User: This nanobody is designed against the HPr-like protein Crh from Oscillospiraceae.
Target: MIRVKITDRNGLHARPAGLVTSIAQAYPGEVFLEKGHERCNAKNIFAVMALEAEYGDFVNVIACGKNSEKIEKEIEKAIQGFDEASSGERSF
Starting nanobody: QVQLQESGGGLVQAGGSLRLSCAASGTTSSIKSMGWYRQAPGKEREFVATITRRGRTYYADSVKGRFTISRDNAKNTVYLQMNSLKPEDTAVYYCAVAAKNGRTGYWLPIYWGQGTQVTVSS

Computed backbone of the complex, before any changes:
Amino acid sequence: MIRVKITDRNGLHARPAGLVTSIAQAYPGEVFLEKGHERCNAKNIFAVMALEAEYGDFVNVIACGKNSEKIEKEIEKAIQGFDEASSGERSF
Amino acid sequence: QVQLQESGGGLVQAGGSLRLSCAASGTTSSIKSMGWYRQAPGKEREFVATITRRGRTYYADSVKGRFTISRDNAKNTVYLQMNSLKPEDTAVYYCAVAAKNGRTGYWLPIYWGQGTQVTVSS
């Protein structure tokens, strides 16, 4: 489990929410997001969006199974918007 | 505690348009998100679109640019404007609502409508 601060000023909006869900769906084990007392299945985009996580909120990422720490870290990057910078992959 | 009534389904020719509506009643102050799923014959139910209380939207790739979701918070009603319909859009469309239940602890329950048939002929 890791605790992630929402640093995107637009919160967990459609782009990061979609990336989170895609990562979670590709992982064989269970993945949950938790904000306060509300928990959702991270494989379900409808539920992730309904969490309504905003800038400055904390979200717990809980993966269960093999390589859980790696998946939790990938989801952290997606939540914090680092994957938006991936389009800036240098022309290498 | 939330009751959902869908309307607006029907038969339409490819390239045509339909507008689905879903009215929520009951304990509507607890509604957080509203959305649509669909289920074609022999397939699993799939996500179509969602809209949050603040108006954030998300669309499945297969409908993006053709479908528009909207909601009227005063009427607790969600709409799906479906344009440029294709035969592969043929399915039963289900309204979905995420709402707090006073007895539900952590998990945010999802309520479902009965479904409305959309048929797109070629």
How does it sit?

Reply: All structures and binding effects here are computed rather than measured, so they may be mistaken. Numbering is sequential along each chain, not by an antibody scheme.

The nanobody covers the target's helical Ile45, Phe46, Met49 and Ala50, using framework Tyr37 and Phe47 alongside all three CDRs. Around this hydrophobic patch, its Lys32 and Lys100 form salt bridges with target Glu38, Arg53 with target Glu52, and Arg54 and Arg56 with target Glu54. In CDR3, Tyr106 and Trp107 lie against the target's strand at Arg39. This design is the first baseline.

User: What consequence do Lys32→Tyr and Tyr106→Gln have for predicted binding?

Reply: It becomes much weaker. CDR1's Lys32 had bonded to target Glu38 and the Ala50 backbone, while Tyr106 rested on target His37. The mutant has no reliable pose, so neither its contacts nor the responsible mutation can be identified.

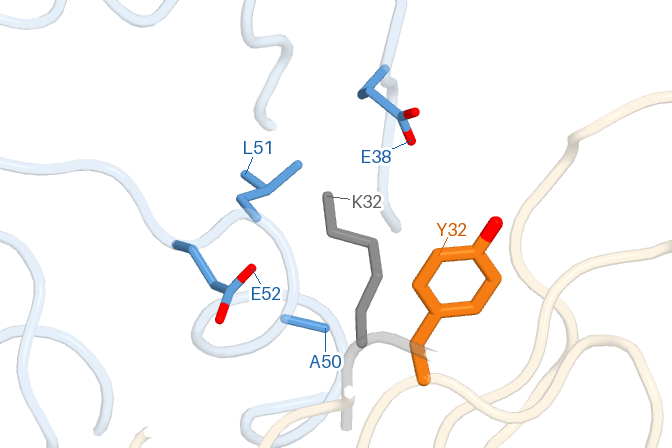
Lys32→Tyr near target Glu38, Ala50 and Glu52, with the old side chain gray, the new one orange and target residues blue. Each close-up shows one of several predicted models, with close polar atoms joined by dashes; a bond that most other predictions lack is treated as absent in the text.

User: Do Lys100→Arg and Tyr106→Phe render the binder less effective in the model?

Reply: No, it is predicted to be more effective, and this mutant becomes the baseline. Arg100 trades a salt bridge with target Glu38 for packing. Phe106 keeps the His37 contact and the backbone hydrogen bond to target Arg39, and now packs against Arg39 too. The hydroxyl seems dispensable, though either mutation could supply the gain.

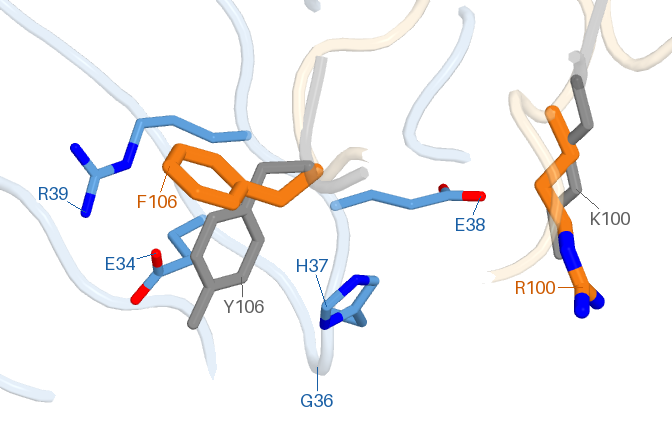
Tyr106→Phe and Lys100→Arg beside target His37, Glu38 and Arg39.

User: Identify the impact of Thr50→Tyr on predicted binding strength.

Reply: It decreases sharply. Like threonine, this CDR2 tyrosine touches target Phe46 and Met49, and it adds a hydrogen bond to the Met49 backbone. But framework Phe47 loses target Phe46, and Tyr37 its bond to target Asn44. The ring probably crowds the central patch.

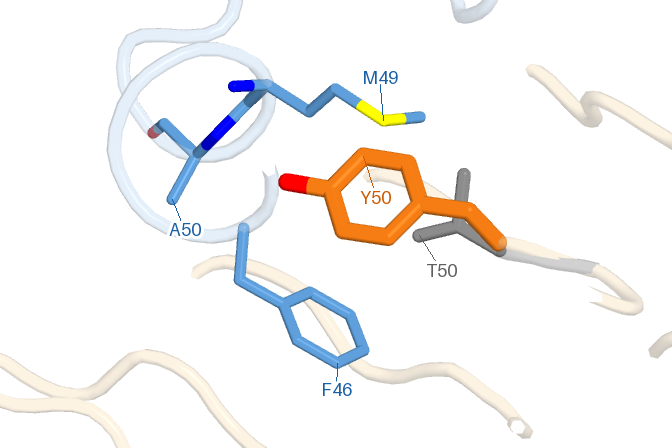
Thr50→Tyr near target Phe46, Met49 and Ala50, with the old binder overlaid on the new pose.

User: What does Thr104→Ser do?

Reply: Predicted binding is essentially unchanged, so the baseline stays. Neither side chain at this CDR3 position makes lasting contact with the target.

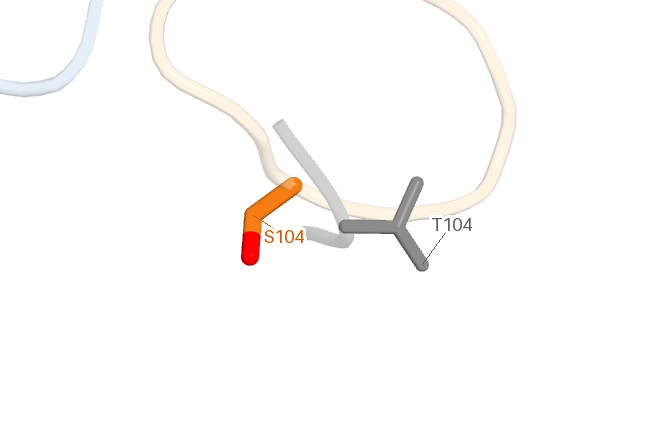
Thr104→Ser, with no target residue near enough to show.

User: Do Arg54→Ile and Ala98→Arg weaken modelled binding?

Reply: Yes, greatly. Ile54 gives up CDR2's salt bridge from this position to target Glu54. In CDR3, Arg98 extends beyond alanine's contact with target Phe46 to Ala47 and Ala50, putting a bulky charged group on a nonpolar surface. Either could be costly.

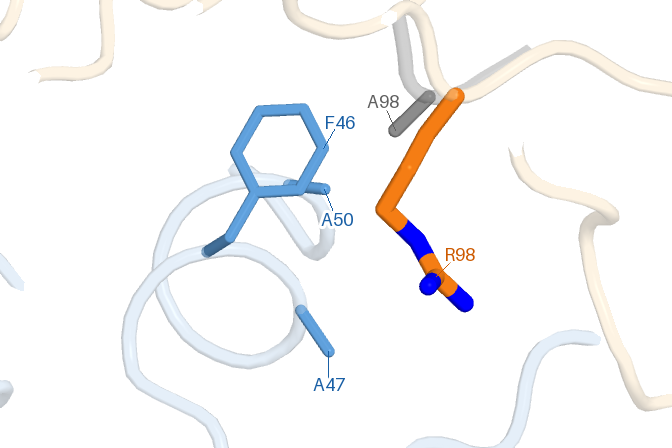
Ala98→Arg against target Phe46, Ala47 and Ala50.

User: How does Ser33→Gly affect predicted binding strength?

Reply: It increases, and Gly33 joins the baseline. Serine packed against target Phe46 and Ala50, which glycine only grazes. Lys32 loses its bond to the Ala50 backbone, while Arg53 gains packing with target Glu52. Removing the side chain may let CDR1 settle more comfortably, but the contacts offer no clear explanation.

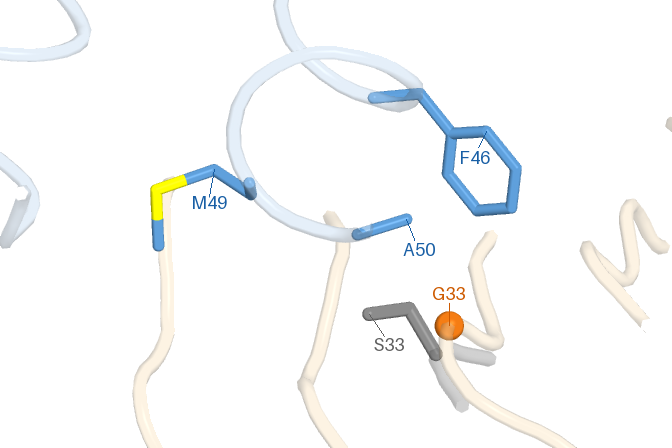
Ser33→Gly beside target Phe46, Met49 and Ala50.

User: What follows from Thr52→Lys?

Reply: Predicted binding becomes far weaker, and no dependable pose emerges. This CDR2 threonine sat against target Met49, where a long, charged lysine may not fit.

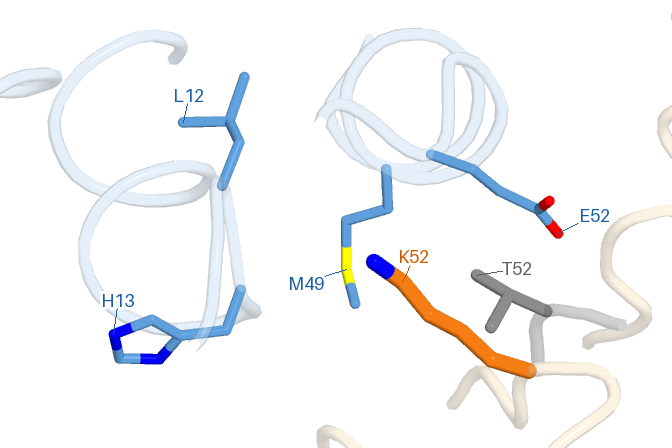
Thr52→Lys near target His13, Met49 and Glu52.

User: Do Lys32→Tyr, Arg53→Asn and Thr57→Met make the binder less effective?

Reply: Yes, much less, by prediction. Tyr32 replaces the salt bridge to target Glu38 with a hydrogen bond and packing. Asn53 loses arginine's hold on target Glu52, and Met57 loses threonine's faint contacts. Removing positive charges facing glutamates is a plausible cause, though no mutation is isolated.

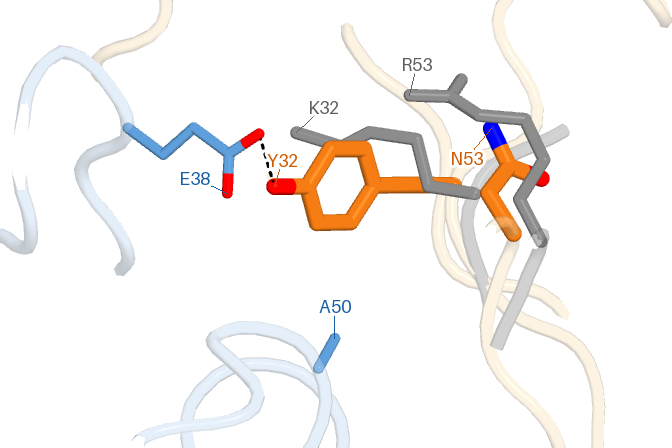
Lys32→Tyr and Arg53→Asn with target Glu38 and Ala50, the old binder overlaid on the new pose.

User: Identify the modelled impact of Arg53→Phe, Tyr58→Arg and Ile110→Met.

Reply: Predicted binding strength falls steeply. Phe53 cannot form the salt bridge to target Glu52. In CDR2, Arg58 keeps tyrosine's contacts with target Ala14, Gly18 and Ile45 but loses Met49. Met110 still touches target Phe46, so the other two mutations are likelier suspects.

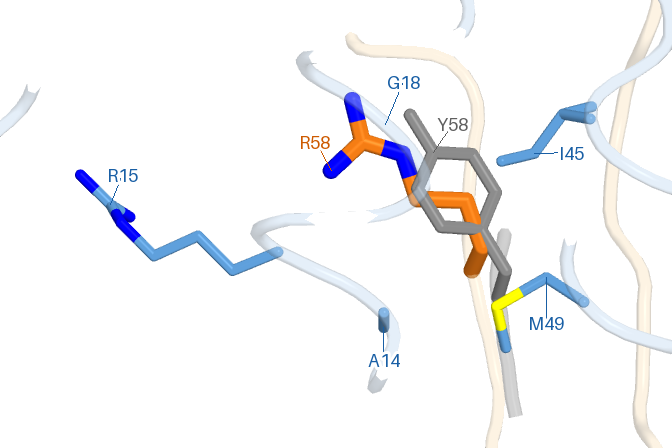
Tyr58→Arg among target Ala14, Gly18, Ile45 and Met49.

User: What consequence do Gly33→Arg, Thr52→Ala and Tyr58→Glu have?

Reply: Predicted binding becomes much weaker. Arg33 gains packing along the helix and a salt bridge to target Glu52, but Ala52 lets go of target Met49. Glu58 turns to target His13 and the Ala14 backbone, abandoning Gly18, Ile45 and Met49. The new polar bonds apparently cannot make up for the lost hydrophobic cover.

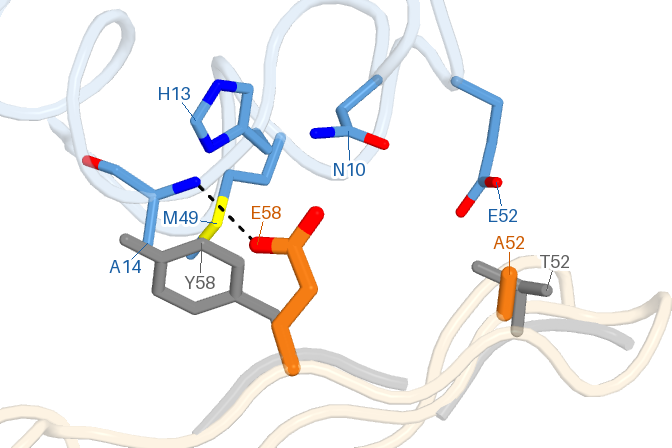
Tyr58→Glu and Thr52→Ala near target His13, Ala14, Met49 and Glu52, with the old binder overlaid on the new pose.

User: Does Pro109→Leu render the binder less effective?

Reply: No, it is predicted to be about equally effective, and the baseline keeps proline. Neither CDR3 residue steadily touches the target. Arg53 loses its salt bridge to target Glu52 as Thr52 and Arg54 gain contacts there, suggesting that neighbors can compensate.

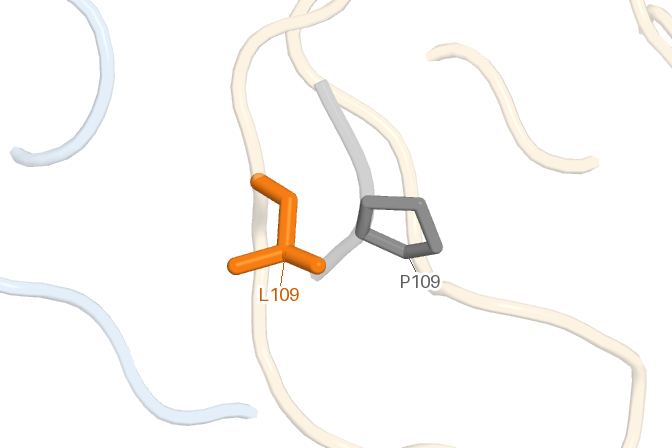
Pro109→Leu, with no target residue within drawing range.

User: How do Arg53→Ala and Leu108→Tyr affect predicted binding strength?

Reply: It drops heavily. Ala53 only brushes target Glu52. In CDR3, Tyr108 packs against target Ala50 and Leu51 but lacks leucine's backbone hydrogen bond to target Arg39. Lys32 also loses its salt bridge to target Glu38, so several anchors go together.

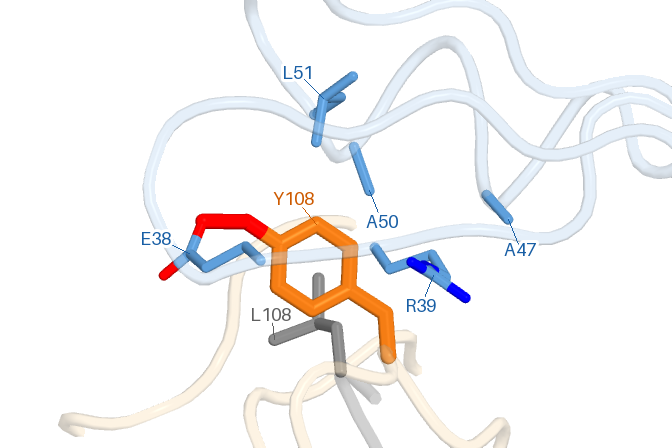
Leu108→Tyr near target Glu38, Arg39, Ala50 and Leu51.

User: What consequence does Leu108→Lys have?

Reply: Predicted binding becomes far weaker. Lysine gains a salt bridge to target Glu38 and a hydrogen bond to the Ala50 backbone, but, like tyrosine, loses the backbone bond to Arg39. Leucine's shape probably helps hold CDR3 against that strand.

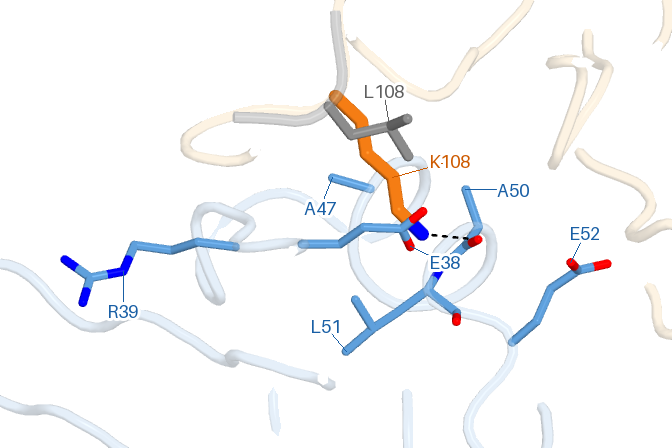
Leu108→Lys near target Glu38, Arg39 and Ala50.

User: Do Thr52→Asn, Ala99→Leu and Pro109→Leu weaken modelled binding?

Reply: No, they strengthen it, and all three enter the baseline. Asn52 exchanges packing on target Met49 for a hydrogen bond to its backbone and contact with target Glu52. Lys32 regains its bond to the Ala50 backbone, though Tyr37 loses its bond to target Asn44. Neither CDR3 leucine makes lasting target contact, and Leu109 alone changed little. Asn52 is a plausible contributor, but Leu99 could act indirectly.

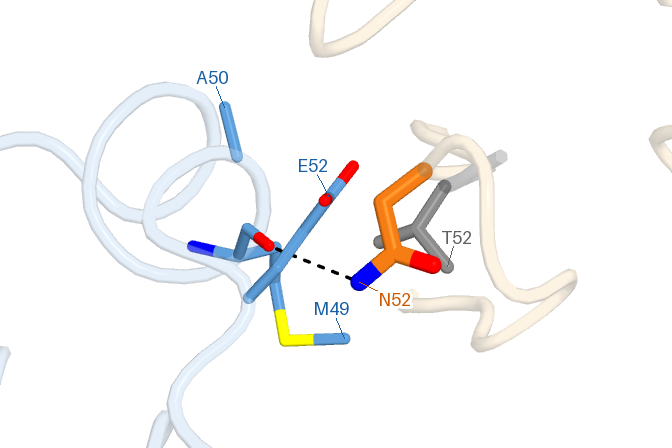
Thr52→Asn beside target Met49, Ala50 and Glu52.

User: Identify the impact of Asn52→Arg on predicted binding strength.

Reply: It decreases greatly. Arginine keeps the bond to the target's Met49 backbone and adds a salt bridge to Glu54. However, Lys32 and Arg53 lose packing with target Glu52, and Lys32 its Ala50 bond. As with lysine, a long charged side chain seems a poor fit, here perhaps displacing its neighbors.

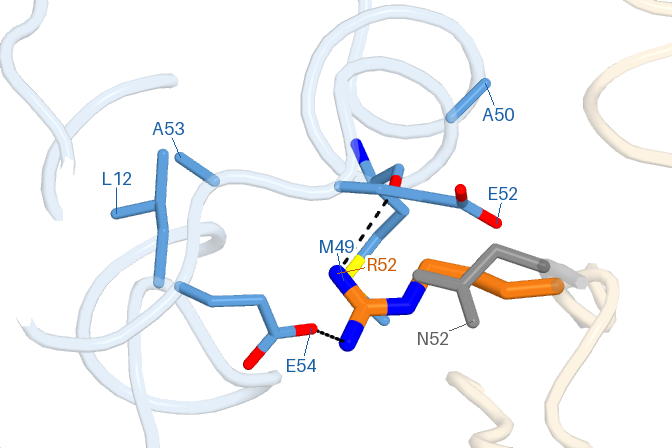
Asn52→Arg near target Met49, Glu52 and Glu54.

User: What happens with Thr50→Leu, Arg53→Gly and Phe106→Tyr?

Reply: Predicted binding becomes much weaker. Leu50 keeps target Phe46 but loses Met49, and Asn52 loses its bond to that residue's backbone. Gly53 retains only a backbone bond to target Glu52. Tyr106 still bonds to the target's Arg39 backbone but packs against Glu38 instead of Arg39. Crowding at binder position 50 would fit the earlier tyrosine result, although all three mutations may contribute.

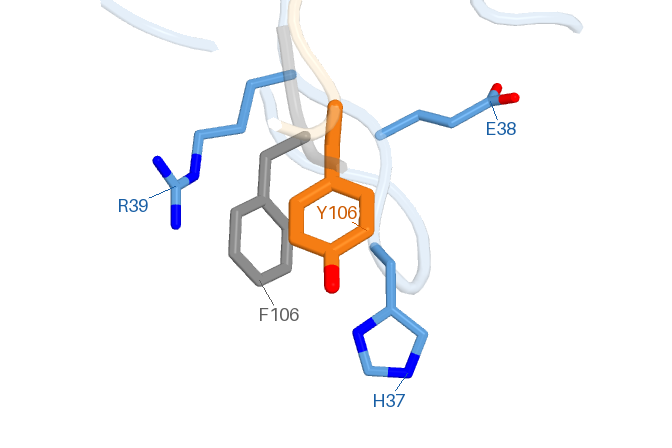
Phe106→Tyr beside target His37, Glu38 and Arg39.

User: Do Gly35→Trp and Ala98→Trp render the binder less effective?

Reply: Yes, it is predicted to be far less effective. CDR1's Gly35 grazed target Phe46, and Ala98 packed against it. Both tryptophans reach target Ala50, and Trp98 also touches Phe46 and Ala47, but the pose shifts. Binder Phe47 loses target Ile45, and Thr50 loses Phe46. The rings probably fill space that the target's helix needs.

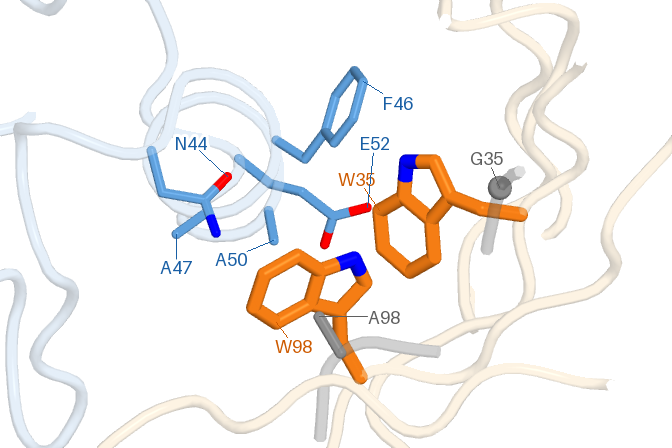
Ala98→Trp and Gly35→Trp around target Phe46, Ala47 and Ala50.

User: Which design comes out best overall?

Reply: The baseline carrying Ser33→Gly, Thr52→Asn, Ala99→Leu, Lys100→Arg, Tyr106→Phe and Pro109→Leu. It is predicted to bind far better than the start, with a confidently modelled interface.
Final nanobody: QVQLQESGGGLVQAGGSLRLSCAASGTTSSIKGMGWYRQAPGKEREFVATINRRGRTYYADSVKGRFTISRDNAKNTVYLQMNSLKPEDTAVYYCAVALRNGRTGFWLLIYWGQGTQVTVSS

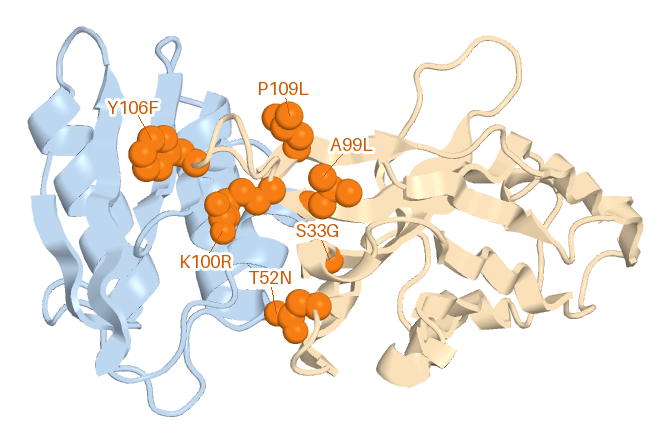
The final complex, with the target pale blue, the binder pale orange and side chains that differ from the start as orange spheres.

User: What does this target want from a binder?

Reply: The predictions favor a close-fitting cradle for target Ile45, Phe46 and Met49. Binder Tyr37, Phe47 and Tyr58 supply aromatic walls, with Ile110 alongside, while Gly33, Gly35, Thr50 and Ala98 leave room. Binder position 52 suits a compact polar residue, with asparagine bonding to the target's Met49 backbone.

At the edge, they favor Phe106, Trp107 and Leu108 along the target's Arg39 strand, preserving the backbone hydrogen bonds. They also favor keeping Lys32, Arg53, Arg54 and Arg56 opposite target Glu38, Glu52 and Glu54, although the mutants that remove these charges all carry other mutations too.

They disfavor tyrosine at binder position 50 and long positive side chains at 52 or 108. With less certainty, they disfavor bulk at 35 and 98 and charge at 58. An added salt bridge is not predicted to pay when it disturbs the surrounding fit.